Nanobody variants against ribosomal protein uL22 from Coxiella burnetii

An acid-rich protein surface poses a problem of exchange: its carboxylates are well hydrated, and a binder that covers them must make up for the water it displaces. This site on the large ribosomal subunit protein uL22 from Coxiella burnetii is such a surface, with aspartates and glutamates spread over helices and a loop, among a few nonpolar side chains. Nothing here has been measured, and all structures and effects on binding come from computation.

Target sequence: MEVAAKLKYARISAQKARLVADQVRGLGAEQAVNLLRFSNKKAAALMKKVLDSAIANAEHNEGADIDELKVSTVMVDEGPSARRFHARARGRANQILKRTCHITVKVSDSQVEND

Starting nanobody: EVQLVESGGGLVQPGGSLRLSCAASGFTFDKLDSIHWVRRAPGKGEELVARLILLVDFTYYADSVKGRFTISADISKNTAYLQMNSLRVEDTAVYYCARRPSRRLRREYGGKLFHWGQGTLVTVSS

The two are predicted to dock like this:
């Protein structure tokens, strides 16, 4: 079984999000939650929000056992960038680029059962 | 022996509040568990009222109780709670606490999917 959750238009660059994605991909759900919970990175907080949703969806919709879940997929797609201009003395404006990304987390129950 | 004991039910007027408790014994609530409050009104089937997954920041509420009920847990007291505010006559039911253990714990307890308490009666009446 595989269940997904997605956060669109996260206010962080795809590059920063991918660094965190690499840290959690393939981990057990508990390990991944703990890694993200104790990280002080903004990307980790956003990633944890998505992971929490994926875990809850798997438990609610599929009856999945949380101790059997692994982070099977973490995808980060670049989203639109917003340009902002700040007025300055003498009428000049500075351009500030606000990057976004879309974060998808999938969890799967890949257990092998022996009785 | 694994046991869940509900308390805090009783008779209350419409608009009143009650806090239900669910004390666990024979095991400690684990972060991999989920905790459920389920109610059964006379002549009706079971309704999932609220759900809490301890590992993550997630709570669920039935539409019928959303905004009025709050599920929580205190791991140090090995107890889960359901705070019920703005009670209505329709909330009259026997309320059950249920725990869904991790797969590891289910193997220890013969594969039971849920552990249930015996219930506590809540009556909302004028």
């Amino acid at each position: 079984m595989e269940v997904a959750a997605k956060l669109k238009y996260a206010r962080i660059s795809a590059q920063k999000a991918r660094l965190v994605a690499d840290q959690v991909r393939g981990l057990g759900a508990e390990q991944a939650v703990n890694l993200l919970r104790f990280s002080n990175k903004k990307a980790a907080a956003l990633m944890k929000k998505v992971l929490d949703s994926a875990i809850a969806n798997a438990e609610h919709n599929e009856g999945a056992d949380i101790d059997e879940l692994k982070v099977s997929t973490v995808m980060v797609d670049e989203g639109p960038s917003a340009r902002r201009f700040h007025a300055r003395a003498r009428g000049r404006a500075n351009q500030i680029l606000k990057r976004t990304c879309h974060i998808t987390v999938k969890v799967s129950d890949s257990q092998v059962e022996n009785d | 022996e694994v046991q869940l004991v509900e308390s805090g039910g009783g008779l209350v007027q419409p608009g009143g509040s009650l806090r239900l408790s669910c004390a666990a014994s024979g095991f400690t609530f684990d972060k991999l568990d989920s905790i459920h409050w389920v109610r059964r009104a006379p002549g009706k089937g079971e309704e999932l009222v609220a759900r809490l997954i301890l590992l993550v920041d997630f709570t669920y509420y039935a539409d019928s109780v959303k905004g009025r009920f709050t599920i929580s847990a205190d791991i140090s007291k090995n107890t889960a709670y359901l705070q019920m505010n703005s009670l209505r006559v329709e909330d009259t039911a026997v309320y059950y606490c249920a725990r869904r253990p991790s797969r590891r714990l289910r193997r220890e307890y013969g594969g039971k999917l849920f552990h249930w308490g015996q219930g506590t009666l809540v009556t909302v009446s004028s």

Numbering is sequential along each chain, with no antibody scheme. In the starting design, CDR1 and CDR2 lie against the target's helices, while CDR3 follows the target stretch from G63 to E68. Each candidate carries one nanobody mutation and is compared with the current lead, initially the starting design.

1. F58E is expected to reduce affinity. In CDR2, F58 rests against target A56, but the glutamate variant cannot be placed reliably, so its contacts are unknown. A likely cost is the arrival of a negative charge beside a target helix that already bears D52 and E59.

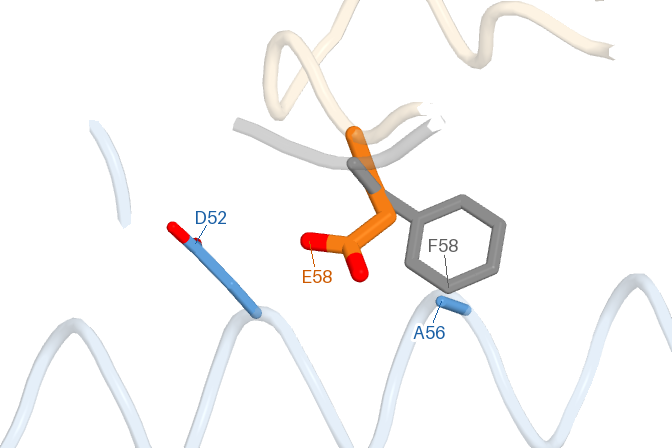
F58E near target D52 and A56, with the old side chain in gray, the new one in orange and target residues in blue. Only one of the repeated predictions is pictured each time, with dashes for its possible hydrogen bonds; a bond that most other predictions lack is treated as absent in the text.

2. With S34D, predicted affinity is much lower. The CDR1 serine forms a hydrogen bond to target E59, and no dependable structure emerges with aspartate. An ionized aspartate cannot donate that bond and would probably repel the glutamate it faces.

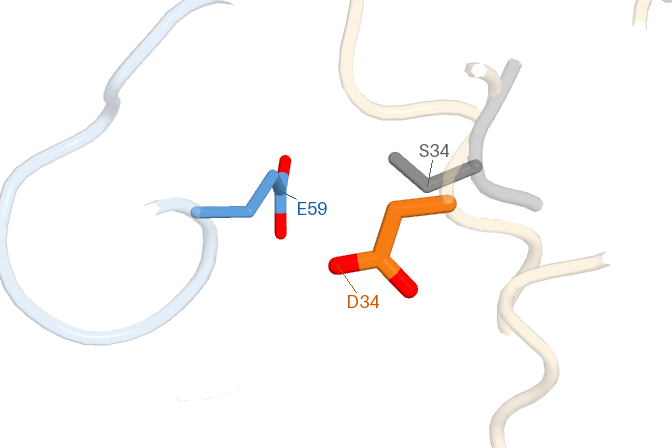
S34D shown with target E59.

3. V56N is computed to be unfavorable. This CDR2 valine lies against target D52 and I55, whereas asparagine hydrogen bonds to D52 and leaves I55. Nearby, binder F58 gains contact with target D52 and S53, but binder I53 loses target E59. Binder D57 gives up its salt bridge to target K48, along with its close approach to the like-charged D52. The new hydrogen bond apparently does not repay the lost packing and salt bridge.

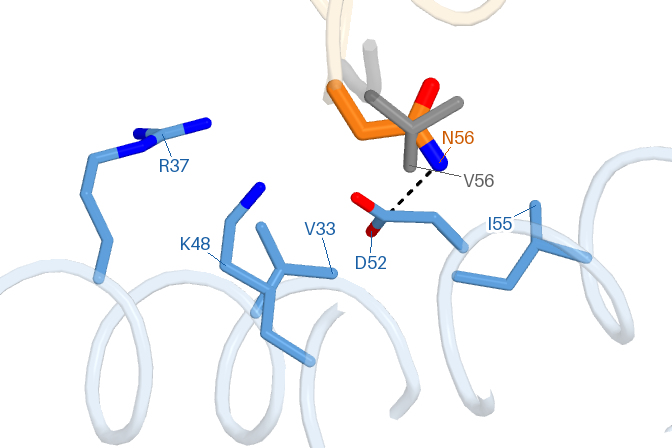
V56N among target V33, R37, K48, D52 and I55.

4. The R100W candidate is expected to be a far weaker binder. From CDR3, R100 forms salt bridges with target E59 and D65 and hydrogen bonds to the backbone of G63 and A64. Where the tryptophan would sit is uncertain, but a rigid, neutral ring is unlikely to replace a charged group that donates hydrogen bonds in several directions.

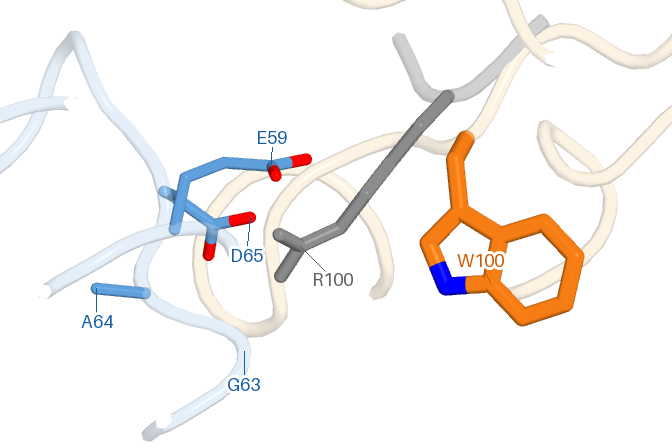
R100W laid onto the earlier design's pose, with target E59, G63, A64 and D65.

5. For L32G, the predicted effect is negative. The CDR1 leucine touches target E30 and D67, and the variant's placement is unresolved. Glycine removes the side chain that makes this contact and may also loosen the loop.

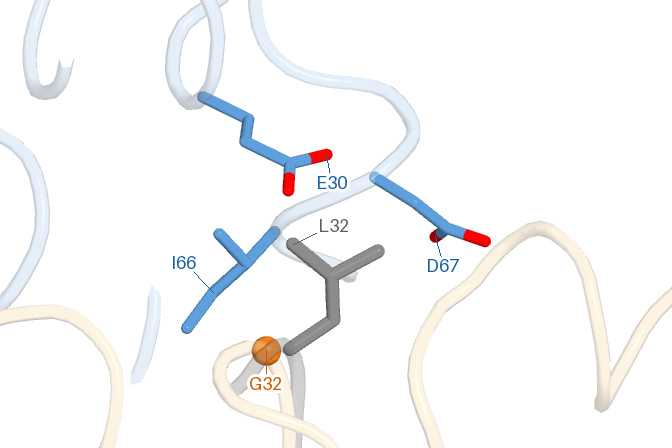
L32G overlaid on the earlier design's pose, beside target E30, I66 and D67.

6. S34M lowers predicted affinity. Methionine lacks the hydroxyl that bonds to target E59, and its long, flexible chain may offer too little in return. The modelled complex is too uncertain to confirm this.

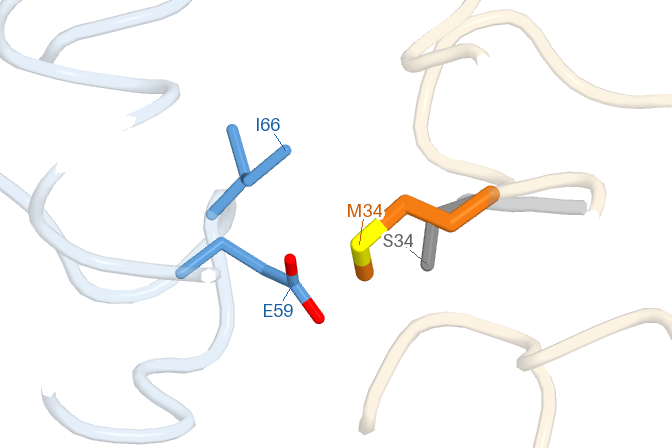
S34M with target E59 and I66.

7. R106T is expected to weaken binding. R106 in CDR3 forms a salt bridge with target D65. The variant yields no trustworthy geometry, but threonine has neither the charge nor the reach of arginine, so loss of that pairing is a reasonable explanation.

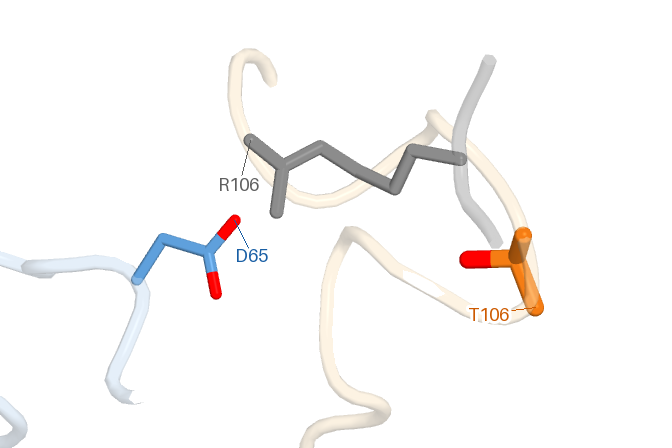
R106T and target D65.

8. The computed effect of L55Y is unfavorable. In CDR2, L55 nestles against target E30 and V33 while its backbone hydrogen bonds to target R37. No clear binding arrangement is found for tyrosine, whose larger, flat ring may fit this patch less well than a branched aliphatic chain.

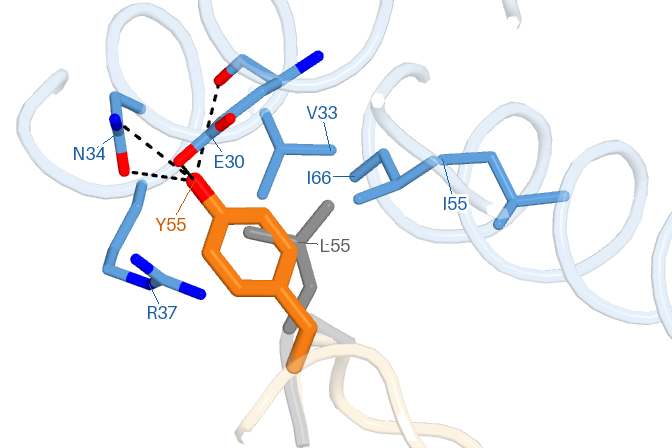
L55Y with target residues including E30, V33 and R37.

9. R51K is expected to enhance affinity. The CDR2 arginine makes a salt bridge to target E59 and a hydrogen bond to target H60, and also packs against that histidine. Lysine preserves both polar links without the H60 packing. Its smaller charged tip may be easier to accommodate, though the contacts alone do not explain the gain. This candidate becomes the current lead.

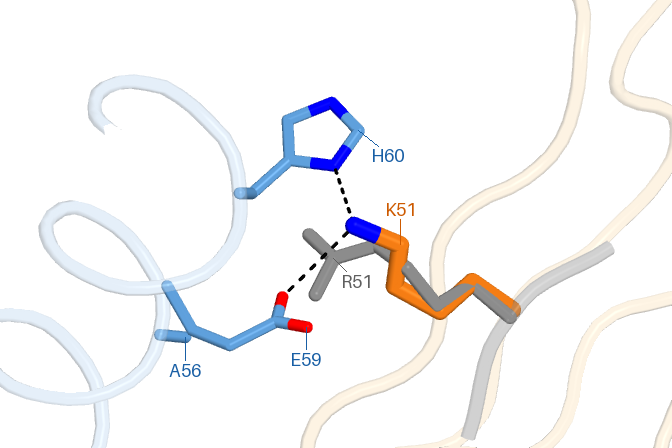
R51K beside target A56, E59 and H60.

10. Predicted affinity is higher with R104K. Both before and after, this CDR3 residue hydrogen bonds to target D67 through its own backbone, and the positive charge is conserved. The contacts therefore offer no reason for the improvement. K104 is carried forward alongside K51 in the current lead.

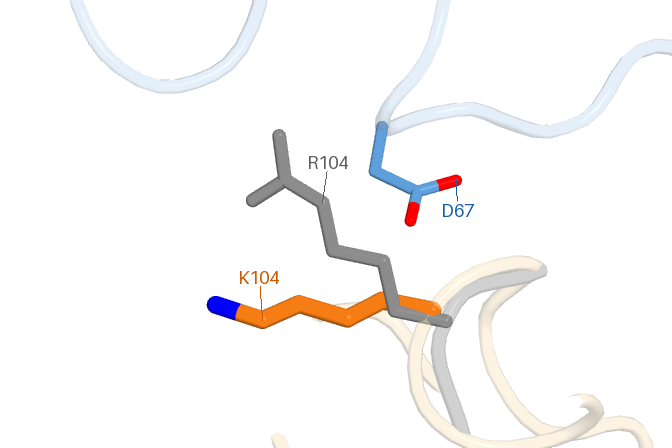
R104K shown with target D67.

11. S34L leaves predicted affinity about the same. The serine's hydrogen bond to target E59 gives way to leucine packing against the same residue, apparently an even trade. That bond is thus dispensable in this lead, and size alone is unlikely to explain the methionine result, although that candidate has a different parent. The current lead retains serine.

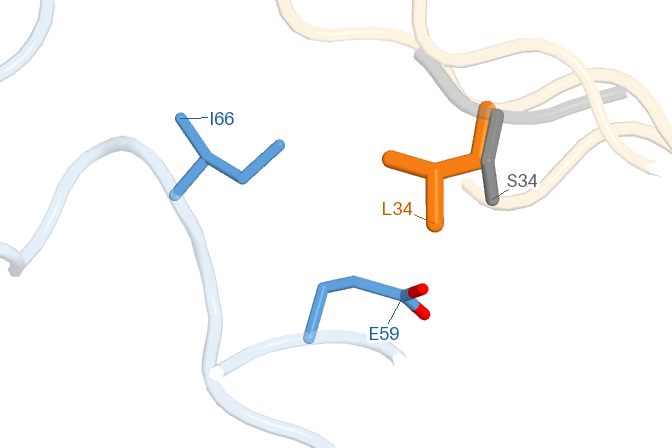
S34L near target E59 and I66.

12. R100N has a negative predicted effect. In the current lead, the arginine pairs with target E59 and D65 and bonds to the backbone of G63, while asparagine only grazes E59. Together with the tryptophan result, this suggests that spanning the two acids takes both length and positive charge.

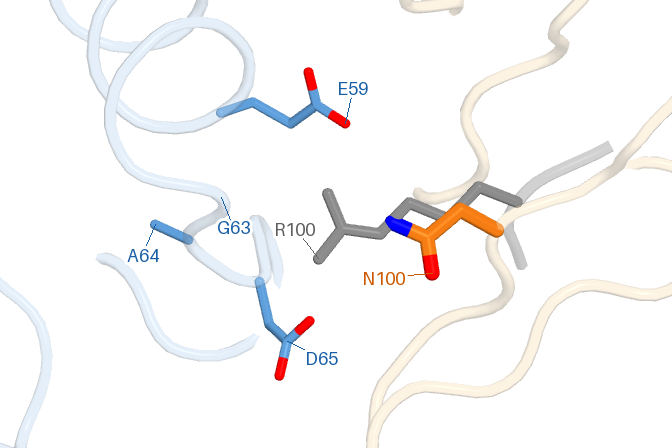
R100N with target E59, G63, A64 and D65.

13. L55D is computed to be strongly unfavorable. The leucine's contacts with target E30 and V33 are at stake, and the variant has no well-defined position on the target. Aspartate would remove nonpolar surface and bring a like charge toward E30, both plausible penalties.

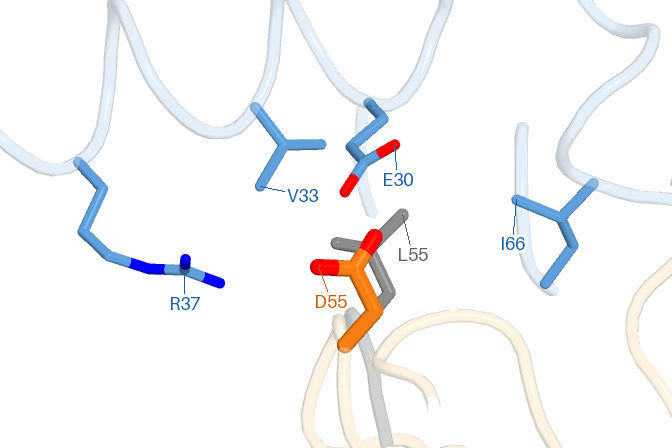
L55D superimposed on the earlier design's pose, with target E30, V33, R37 and I66.

14. V56Y is expected to reduce affinity sharply. Valine fits against D52 and I55 on the target helix, whereas the tyrosine's contacts cannot be assigned with confidence. The ring may simply be too large. Given the asparagine result, the position seems to prefer a side chain that is both compact and nonpolar.

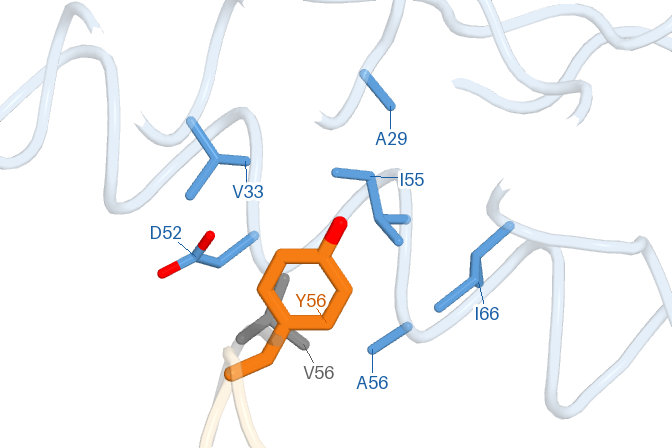
V56Y among target residues including V33, D52, I55 and A56.

15. With L55Q, the nanobody is expected to be a much weaker binder. No reliable complex shows what replaces the leucine's packing against target E30 and V33. Glutamine is neutral, so repulsion cannot account for all the losses here. A need for aliphatic contact fits better, with the partly nonpolar tyrosine costing less than either aspartate or glutamine.

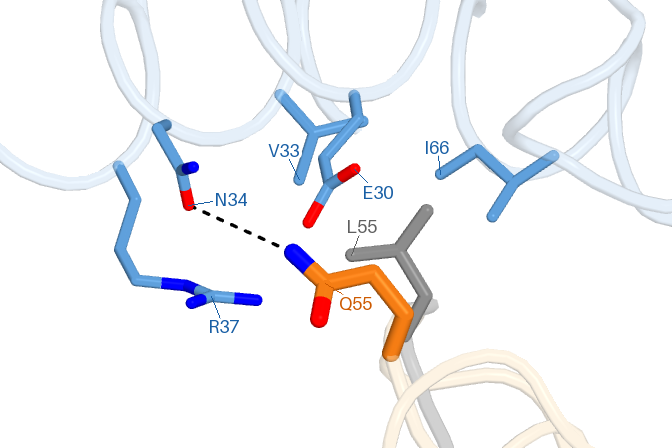
L55Q near target E30, V33, N34, R37 and I66.

16. For F58K, the predicted effect is positive. In the current lead, the phenylalanine touches target A56 and H60, while lysine lies along target D52 and A56. Binder Y60 also joins the interface, packing against target A56 and hydrogen bonding to its backbone and to target N57. Removing the ring may let that tyrosine settle in. The positive charge may also suit the acidic helix, consistent with the opposite result for glutamate, although K58 shows no salt bridge. K58 joins K51 and K104 in the current lead.

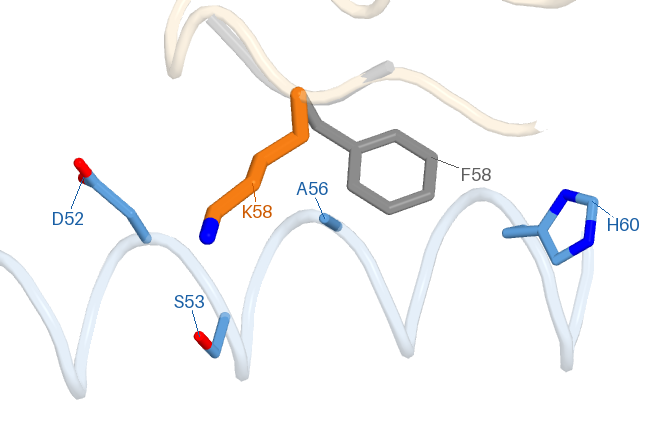
F58K with target D52, S53, A56 and H60.

17. Predicted affinity is far lower with R106K. The arginine's salt bridge to target D65 disappears, lysine finds no lasting partner on the target, and binder Y60 loses its hydrogen bond to target N57. Charge alone seems insufficient here. As with threonine, what is missing is probably the reach and forked hydrogen-bonding tip of arginine.

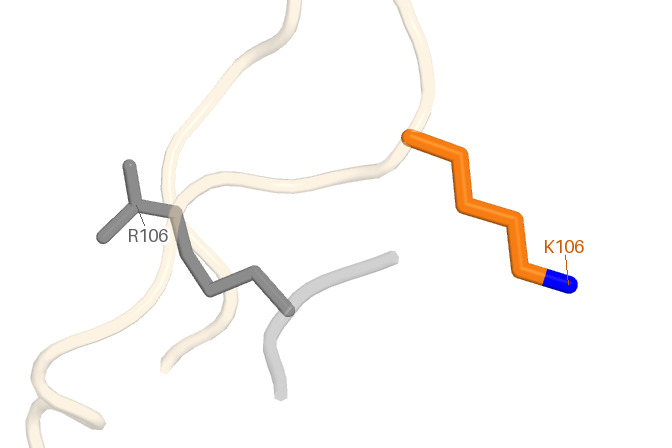
R106K with the old binder laid onto the new pose and no target residue close enough to draw.

18. S102Y is computed to be unfavorable. Serine and tyrosine both contact target D67 from CDR3, so the ring gains no new partner. Meanwhile, binder R100 loses its packing against target G63, and binder Y60 its hydrogen bond to target N57. The added bulk may shift how the nanobody sits, and the lead keeps serine.

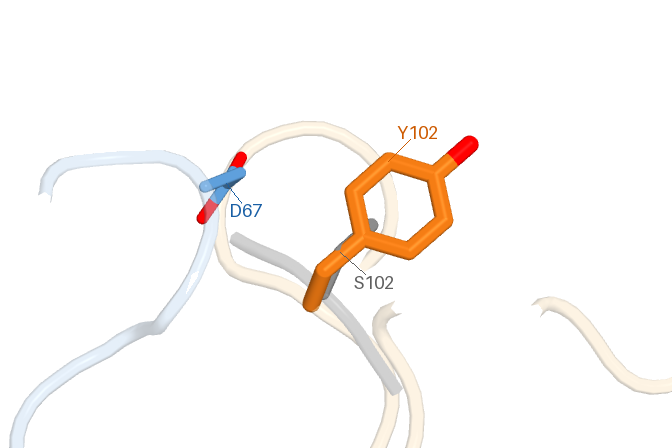
S102Y beside target D67.

The best design in the series combines R51K, F58K and R104K. Its interface is modelled with confidence, and it is expected to be a much stronger binder than the starting nanobody.

Final sequence: EVQLVESGGGLVQPGGSLRLSCAASGFTFDKLDSIHWVRRAPGKGEELVAKLILLVDKTYYADSVKGRFTISADISKNTAYLQMNSLRVEDTAVYYCARRPSRKLRREYGGKLFHWGQGTLVTVSS

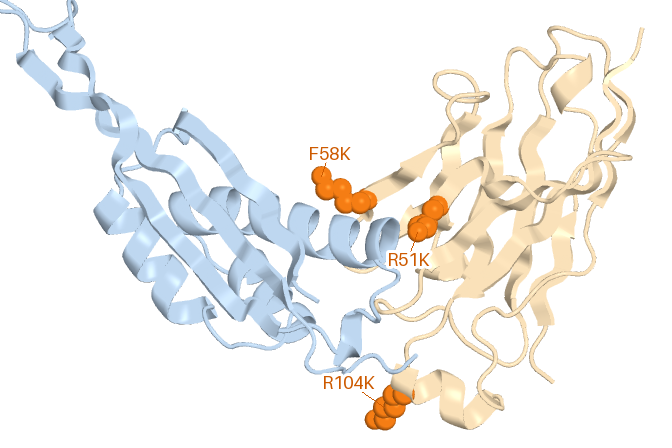
The whole final complex, with the target in pale blue, the binder in pale orange and the side chains that differ from the start as orange spheres.

The predictions favor a binder that meets target E59 and D65 with well-placed positive charges. Arginine is preferred at binder position 100, where it spans both acids, and at 106, where it reaches D65. Lysine is preferred at 51, facing target E59 and H60, and at 58, where it accompanies new contacts from binder Y60. It is also favored at 104, for reasons the contacts do not reveal. The choice between arginine and lysine therefore has to be made position by position. Binder R103, which pairs with target E68, and I53, which rests on target A56 and E59, also sit in the interface but are not varied.

Alongside these charges, the predictions favor aliphatic side chains of modest size: binder L55 against target E30 and V33, V56 against target D52 and I55, and L32 against target E30. Binder position 34 accepts serine or leucine, and 102 does better with serine than tyrosine. The changes to avoid are acids at 34, 55 or 58, polar amides at 55 or 56, methionine at 34, glycine at 32, bulky rings at 55, 56, 100 or 102, and shorter replacements for the arginines at 100 and 106.